# Editing a helical minibinder against Treponema PtsN

A histidine on a β-strand, surrounded by nonpolar side chains and flanked by charged helices, marks the binding site on PtsN, a PTS IIA-like nitrogen-regulatory protein from Treponema. The binder is an 82-residue helical miniprotein.

Target sequence: MILGQVFDPKSVNISLESTDKDEVFEELVESLVAVQPGLNRAEALAAVQEREAKLSTGIGRGVAVPHGICSGVSGVKGAIGISRGGIEYDSLDKAPVRIIFMLLSGRDECEYHLQVIKRLAQILEDPSFVDIILSKTTPQDVYDTLVRFEDAVTAAV

Starting binder: SEEEARARLEIFLTISQIDMAIEQFKEGRNVKEVKEIVESIFKERLKRNFKHLSEEEQKELEKLYEKLKKKAYKEIEKLEEQ

Structure prediction before any mutation:
């Protein structure tokens, strides 16, 4: 179980107030700062923005995965944001983004960071995942759904 | 289409692997080793994507990967010059 340790129901926001990419980054960084006392918000925001400038992490089908490497994080920590109306994100398929998985990792955690991203990508291959997450109405249900999908991909033969 | 969605995921993973490789340079690996890792990542990703793409899409992907590879090498060289 990788994603169940990276994400926490307390860092799931099921009703983002943000309307664009930069606001989403700020809103989700604040979610992580609230539960990660050593995290520097300016460094975290800059790290995510630097990665995003290389190529949009809006990977299509309403999903984005902004991420970065910064100090003050032990291991890999994540926040989930949901905007049911969609956010203008400059996604690779030019569609609005409705689910955002933000990931931050410590500088010595690069291999673990990549393992987390790969696991999330495996889950995203299931086309039903996004619709099921969007159907959930509480942070706990979103978290439980993520864990259930991770269990399914790790149990697959 | 599912092929387009898969291609977007592969590009996303490629960039993430390149970021990891650059971070390992900061951890004391030499420039030659990091450049070899980056080259290997691009080579492997091109192989995996070709079977799903038209000839025109393959050319576009090769051009994108070459651009990203050049950016990565410039980033590594700037860090070496410090």
């Amino acid at each position: 179980m990788i994603l169940g340790q990276v994400f926490d129901p307390k860092s799931v926001n099921i009703s983002l107030e943000s309307t664009d990419k930069d606001e989403v980054f700020e809103e989700l960084v604040e979610s992580l700062v609230a539960v990660q006392p050593g995290l520097n918000r300016a460094e975290a925001l800059a790290a995510v923005q630097e990665r995003e400038a290389k190529l949009s992490t809006g990977i299509g089908r309403g999903v984005a995965v902004p991420h970065g490497i910064c100090s003050g994080v032990s291991g890999v920590k994540g926040a989930i944001g949901i905007s049911r109306g969609g956010i203008e994100y400059d996604s690779l398929d030019k569609a609005p983004v409705r689910i955002i998985f933000m990931l931050l990792s410590g500088r010595d955690e690069c291999e673990y960071h990549l393992q987390v991203i790969k696991r999330l990508a495996q889950i995203l291959e299931d086309p039903s995942f996004v619709d099921i997450i969007l159907s959930k109405t509480t942070p706990q249900d979103v978290y439980d759904t993520l864990v259930r999908f991770e269990d399914a991909v790790t149990a697959a033969v | 289409s599912e092929e387009e969605a898969r291609a977007r995921l592969e590009i996303f993973l490629t960039i993430s692997q390149i970021d990891m490789a650059i971070e390992q340079f900061k951890e004391g690996r030499n420039v030659k080793e990091v450049k070899e890792i980056v080259e290997s990542i691009f080579k492997e990703r091109l192989k995996r994507n070709f079977k799903h793409l038209s000839e025109e899409e393959q050319k576009e992907l090769e051009k994108l990967y070459e651009k990203l590879k050049k950016k990565a090498y410039k980033e590594i060289e700037k860090l070496e010059e410090q």

All structures and outcomes here are computed predictions, with nothing measured. Each trial edits the best binder so far, called the reference, and is compared with it.

## Trial 1: Ile11 to Leu, Asp19 to Leu, Glu75 to Gln

For these three edits, the predicted result is a loss in binding. The variant has no reliable pose. In the reference, Ile11 grazes target Leu55, Asp19 on helix 1 forms salt bridges with target Arg51 and Lys54, and Glu75 on helix 3 also pairs with Lys54. Removing both acids plausibly leaves this basic patch uncompensated.

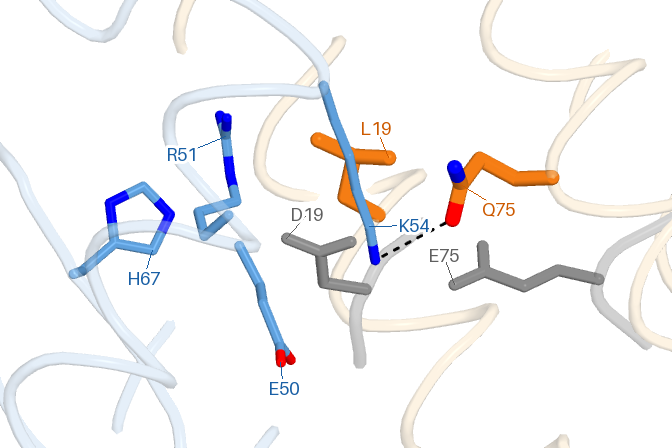
Asp19 to Leu and Glu75 to Gln near target Arg51 and Lys54, with old side chains gray, new ones orange and target residues blue. Dashes in these pictures mark polar contacts in a single prediction; the description keeps to bonds found in a majority of the models.

## Trial 2: Leu9 to Asn, Gln17 to Lys

Checked in silico, this pair looks like a downgrade. No dependable complex emerges. On helix 1, Leu9 originally rests against target Ala121 and Leu124, and Gln17 against Leu114. Polar asparagine probably suits that greasy surface poorly, though the lysine may contribute.

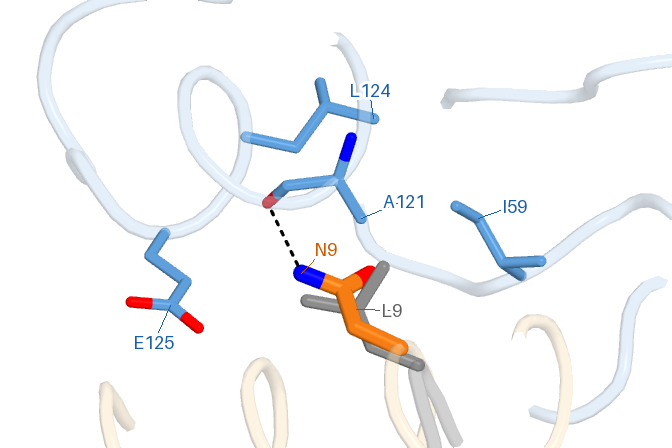
Leu9 to Asn beside target Ala121 and Leu124.

## Trial 3: Leu13 to Phe, Gln17 to Tyr

These two edits hurt predicted binding. The binder's placement becomes uncertain. Leu13 normally fits against target Ile117, Lys118 and Ala121, with Gln17 one turn along. Two aromatic rings may be too bulky where helix meets helix.

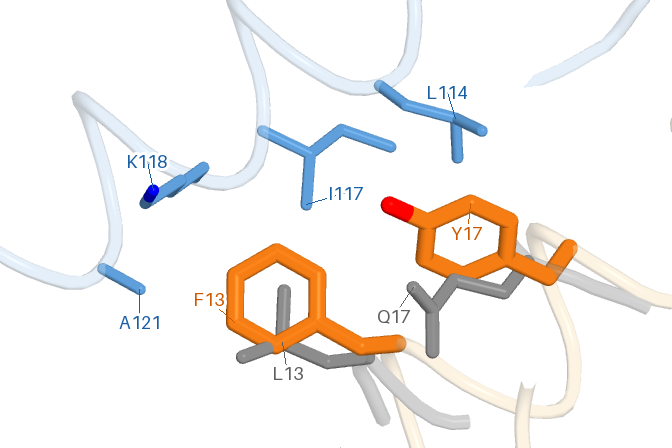
Leu13 to Phe and Gln17 to Tyr facing target Leu114, Ile117 and Ala121.

## Trial 4: Phe12 to Leu, Met20 to Ile, Glu75 to Arg

Modelled binding of this triple variant falls below the reference. Again the pose is unresolved. Phe12 ordinarily sits among target Thr57, Ile59, Val65, His67 and Ile117, a pocket leucine may underfill. Met20's fit against target Cys110 and Leu114 could also suffer, and Arg75 brings positive charge toward target Lys54.

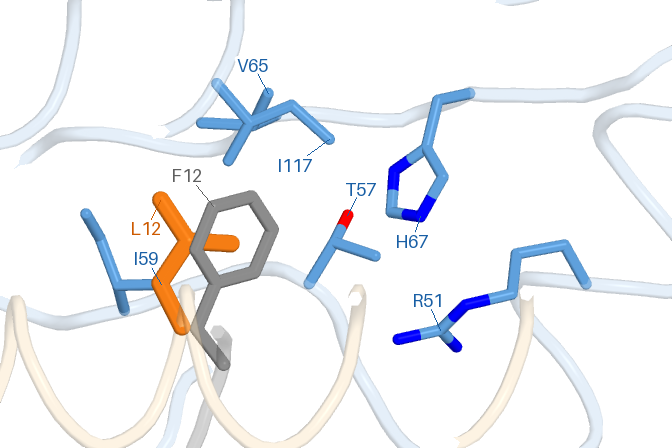
Phe12 to Leu among target Ile59, Val65, His67 and Ile117.

## Trial 5: Ala5 to Phe

In silico, Ala5 to Phe looks like an upgrade. Near the start of helix 1, alanine reaches only target Arg61, while the ring also covers Ile59, Gly60 and Leu124. Burying more nonpolar surface likely explains the gain, and binder Arg8 no longer crowds the like-charged Arg61. Phe5 joins the reference.

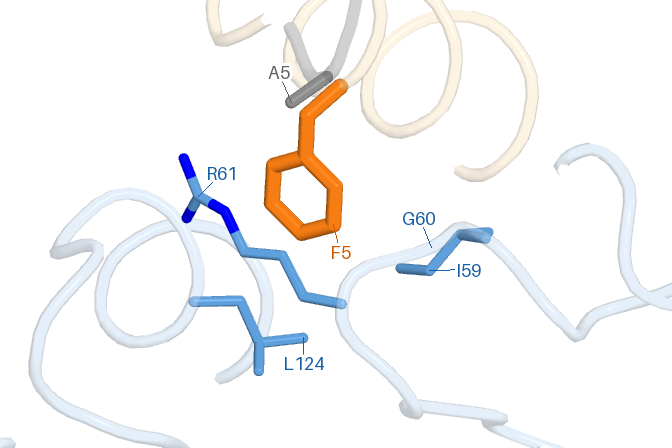
Ala5 to Phe beside target Ile59, Gly60, Arg61 and Leu124.

## Trial 6: Arg8 to Tyr, Arg29 to Lys

This pair leaves predicted binding about unchanged. Tyr8 keeps arginine's contacts with target Ile59, Leu92 and Asp93, and hydrogen-bonds to the backbone of Leu92 instead of Ile59, apparently an even trade. Loop position 29 makes no lasting contact either way. Neither edit is kept.

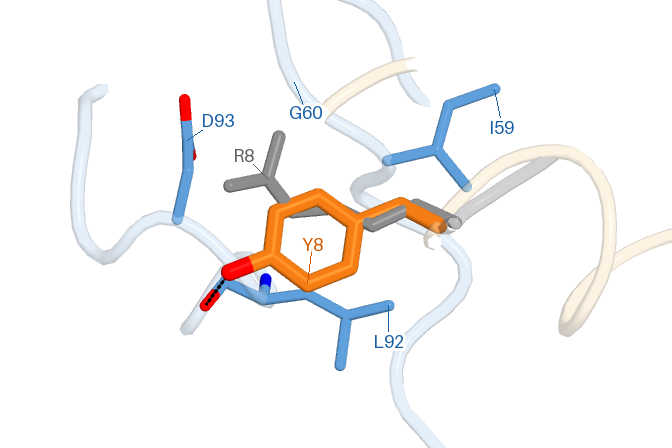
Arg8 to Tyr near target Ile59, Leu92 and Asp93.

## Trial 7: Arg6 to Ser, Arg8 to Met, Met20 to Leu

The computed result for this trio is weaker binding. Ser6 gives up a glancing contact with target Glu125, and Met8 keeps its neighbors but cannot donate the hydrogen bond to target Ile59. Those losses may outweigh Leu20's added reach to target Ile69 and His113. Binder Ser16 also trades contact with target Ile117 for a hydrogen bond to His67.

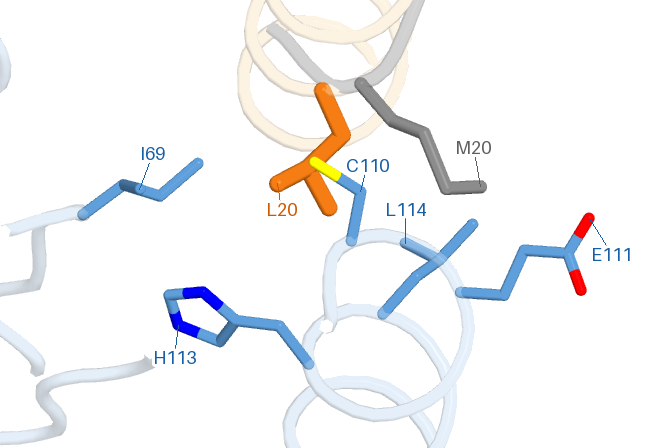
Met20 to Leu among target Ile69, Cys110, His113 and Leu114.

## Trial 8: Met20 to Thr, Lys71 to Ile

Modelled together, these edits look like a wash. The shorter Thr20 holds target Cys110 but loses Leu114. On helix 3, Ile71 settles against target Lys54, which lysine only brushed, and binder Leu68 meets target Leu55. The changes may offset each other, and neither is kept.

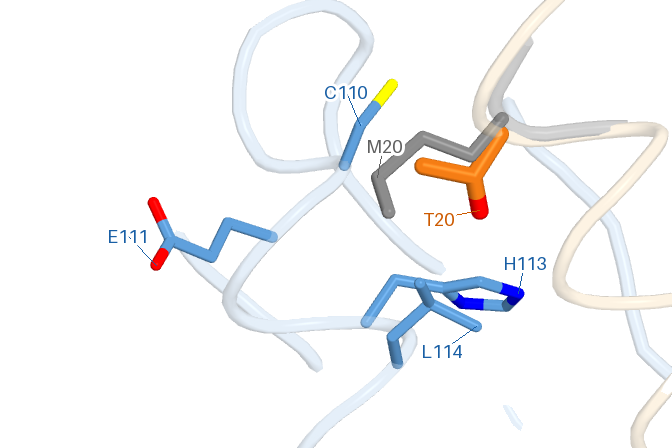
Met20 to Thr near target Cys110 and Leu114.

## Trial 9: Gln24 to Lys

Gln24 to Lys makes no real difference to predicted binding. Glutamine has no steady partner, whereas lysine touches target Cys110 and pairs with Glu111. A salt bridge at the rim may barely repay the cost of displacing water. The reference stands.

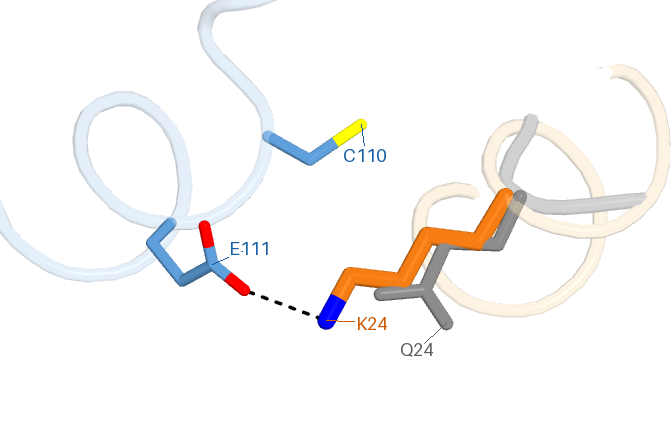
Gln24 to Lys beside target Cys110 and Glu111.

## Trial 10: Met20 to Thr

For Met20 to Thr alone, the prediction is parity with the reference. This time threonine touches both target Cys110 and Leu114, as methionine does, suggesting that a long side chain is optional here. Met20 stays.

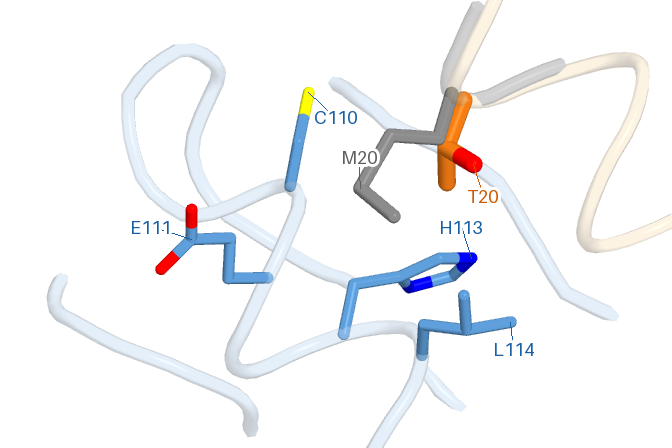
Met20 to Thr facing target Cys110 and Leu114.

## Trial 11: Ile15 to Leu, Gln17 to Gly

In the model, this pair looks like a step down. On helix 1, Leu15 keeps target Arg51 but exchanges Leu55 for Lys54, while binder Leu68 picks up Leu55. Position 17 only skims target Leu114, before and after. The contacts explain little, but glycine may destabilize the helix.

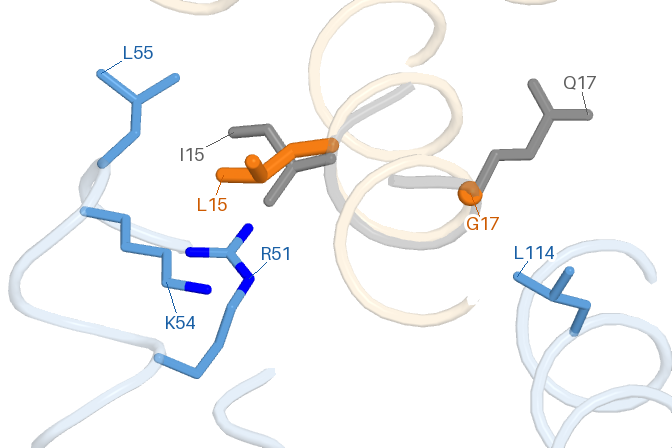
Ile15 to Leu and Gln17 to Gly near target Arg51, Lys54, Leu55 and Leu114.

## Trial 12: Phe12 to His, Ser16 to Tyr

These edits hurt predicted binding severely. No trustworthy pose remains. Histidine brings polar atoms into Phe12's largely nonpolar pocket, and tyrosine needs far more room than Ser16 occupies beside target Ile117. Either could disrupt the center of the interface.

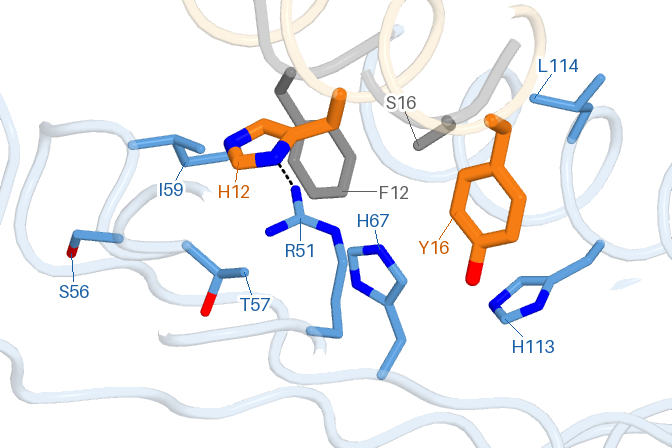
Phe12 to His and Ser16 to Tyr around target Ile59 and His67.

## Trial 13: Ile15 to Phe, Ser16 to Glu, Phe42 to Leu

The computed result for these three is a gain over the reference. Phe15 retains target Arg51 and Leu55 and adds Lys54. Glu16 leaves target Ile117 to form a salt bridge with Arg51 and a hydrogen bond with His67, partners well suited to a carboxylate. Position 42, on helix 2, stays off the interface. Elsewhere, binder Leu64 leaves target Leu55, and binder Glu75 is no longer close to target Glu50. The credit cannot be divided, and all three carry forward.

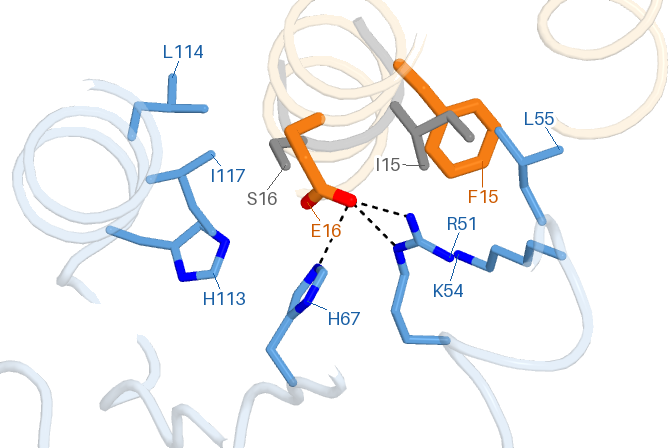
Ser16 to Glu and Ile15 to Phe beside target Arg51, Lys54, Leu55 and His67.

## Trial 14: Glu16 to Lys

Checked computationally, Glu16 to Lys looks like a downgrade. Lysine still touches target His67, reaches Leu114 and Ile117, and hydrogen-bonds to His113. However, it forfeits the Arg51 salt bridge and His67 hydrogen bond, and binder Met20 loses target Ile69 and His113. Matching the local charge seems to matter more than gaining neighbors. Glu16 stays.

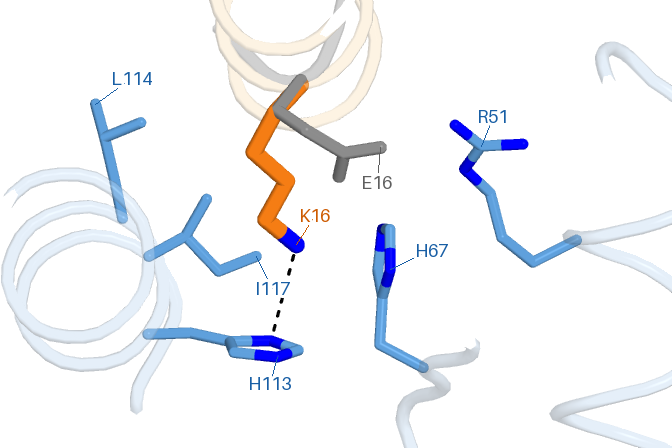
Glu16 to Lys among target Arg51, His67 and His113.

## Trial 15: Glu4 to Met, Gln24 to Lys

This pair helps predicted binding. Lys24 again pairs with target Glu111, while position 4 on helix 1 has no steady contact before or after. Binder Lys67 gains target Leu55, but binder Glu2 and Lys71 lose polar links to target Arg61 and Lys54. Since Lys24 alone was neutral in an earlier reference, the contacts leave the gain unexplained. Both edits carry forward.

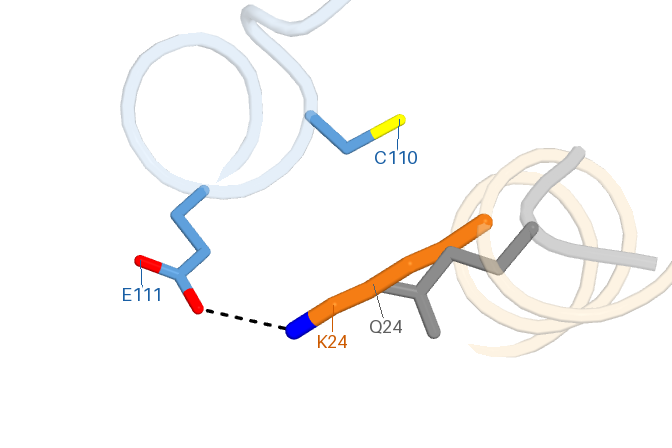
Gln24 to Lys near target Cys110 and Glu111.

## Trial 16: Arg8 to Tyr, Lys69 to Arg

For this pair, the prediction is a large loss. The variant finds no convincing pose. Arg8's hydrogen bond to the target Ile59 backbone goes, yet Tyr8 was tolerated in trial 6, and Lys69 on helix 3 has no steady target contact. The cause is unclear and may involve Arg69 or the edits adopted since. Neither edit is kept.

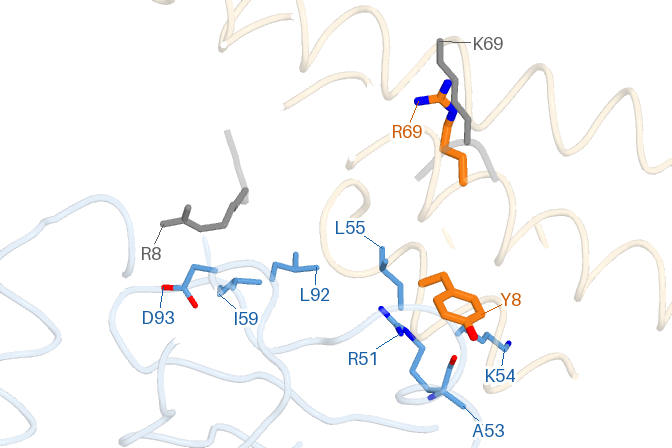
Arg8 to Tyr and Lys69 to Arg, overlaid on the reference pose, with target Leu55, Ile59, Leu92 and Asp93.

## The final design

The best design comes from trial 15 and carries Glu4 to Met, Ala5 to Phe, Ile15 to Phe, Ser16 to Glu, Gln24 to Lys and Phe42 to Leu. Its interface is confidently modelled, and its predicted binding is far better than the starting binder's.

Final binder: SEEMFRARLEIFLTFEQIDMAIEKFKEGRNVKEVKEIVESILKERLKRNFKHLSEEEQKELEKLYEKLKKKAYKEIEKLEEQ

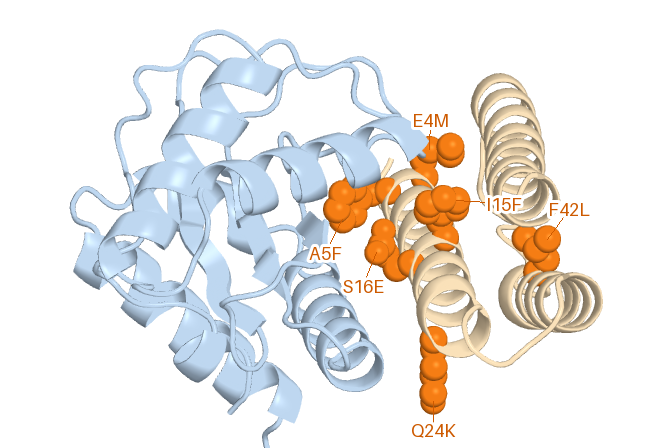
The final complex, with the target pale blue, the binder pale orange and side chains that differ from the start as orange spheres.

## What this target wants from a binder

The predictions favor a nonpolar stripe along binder helix 1: Phe5 over target Ile59 and Leu124, Phe12 in the pocket by Val65 and His67, Phe15 against Leu55, and Leu9 and Leu13 along the helix bearing Ala121. Only Phe5's benefit is isolated by a single edit.

Around that stripe, they favor complementary polar groups: binder Glu16 for target Arg51 and His67, Asp19 and Glu75 for Lys54, and a hydrogen-bond donor such as Arg8 for the loop backbone. Position 20 accepts methionine or threonine, and Lys24 suits target Glu111 without helping on its own.

The clearest thing to avoid is lysine at binder position 16. Evidence from combined edits also argues against removing the acids at 19 and 75, polar residues at 9 or 12, a smaller residue at 12, aromatics at 13, 16 or 17, and glycine within the binding helix.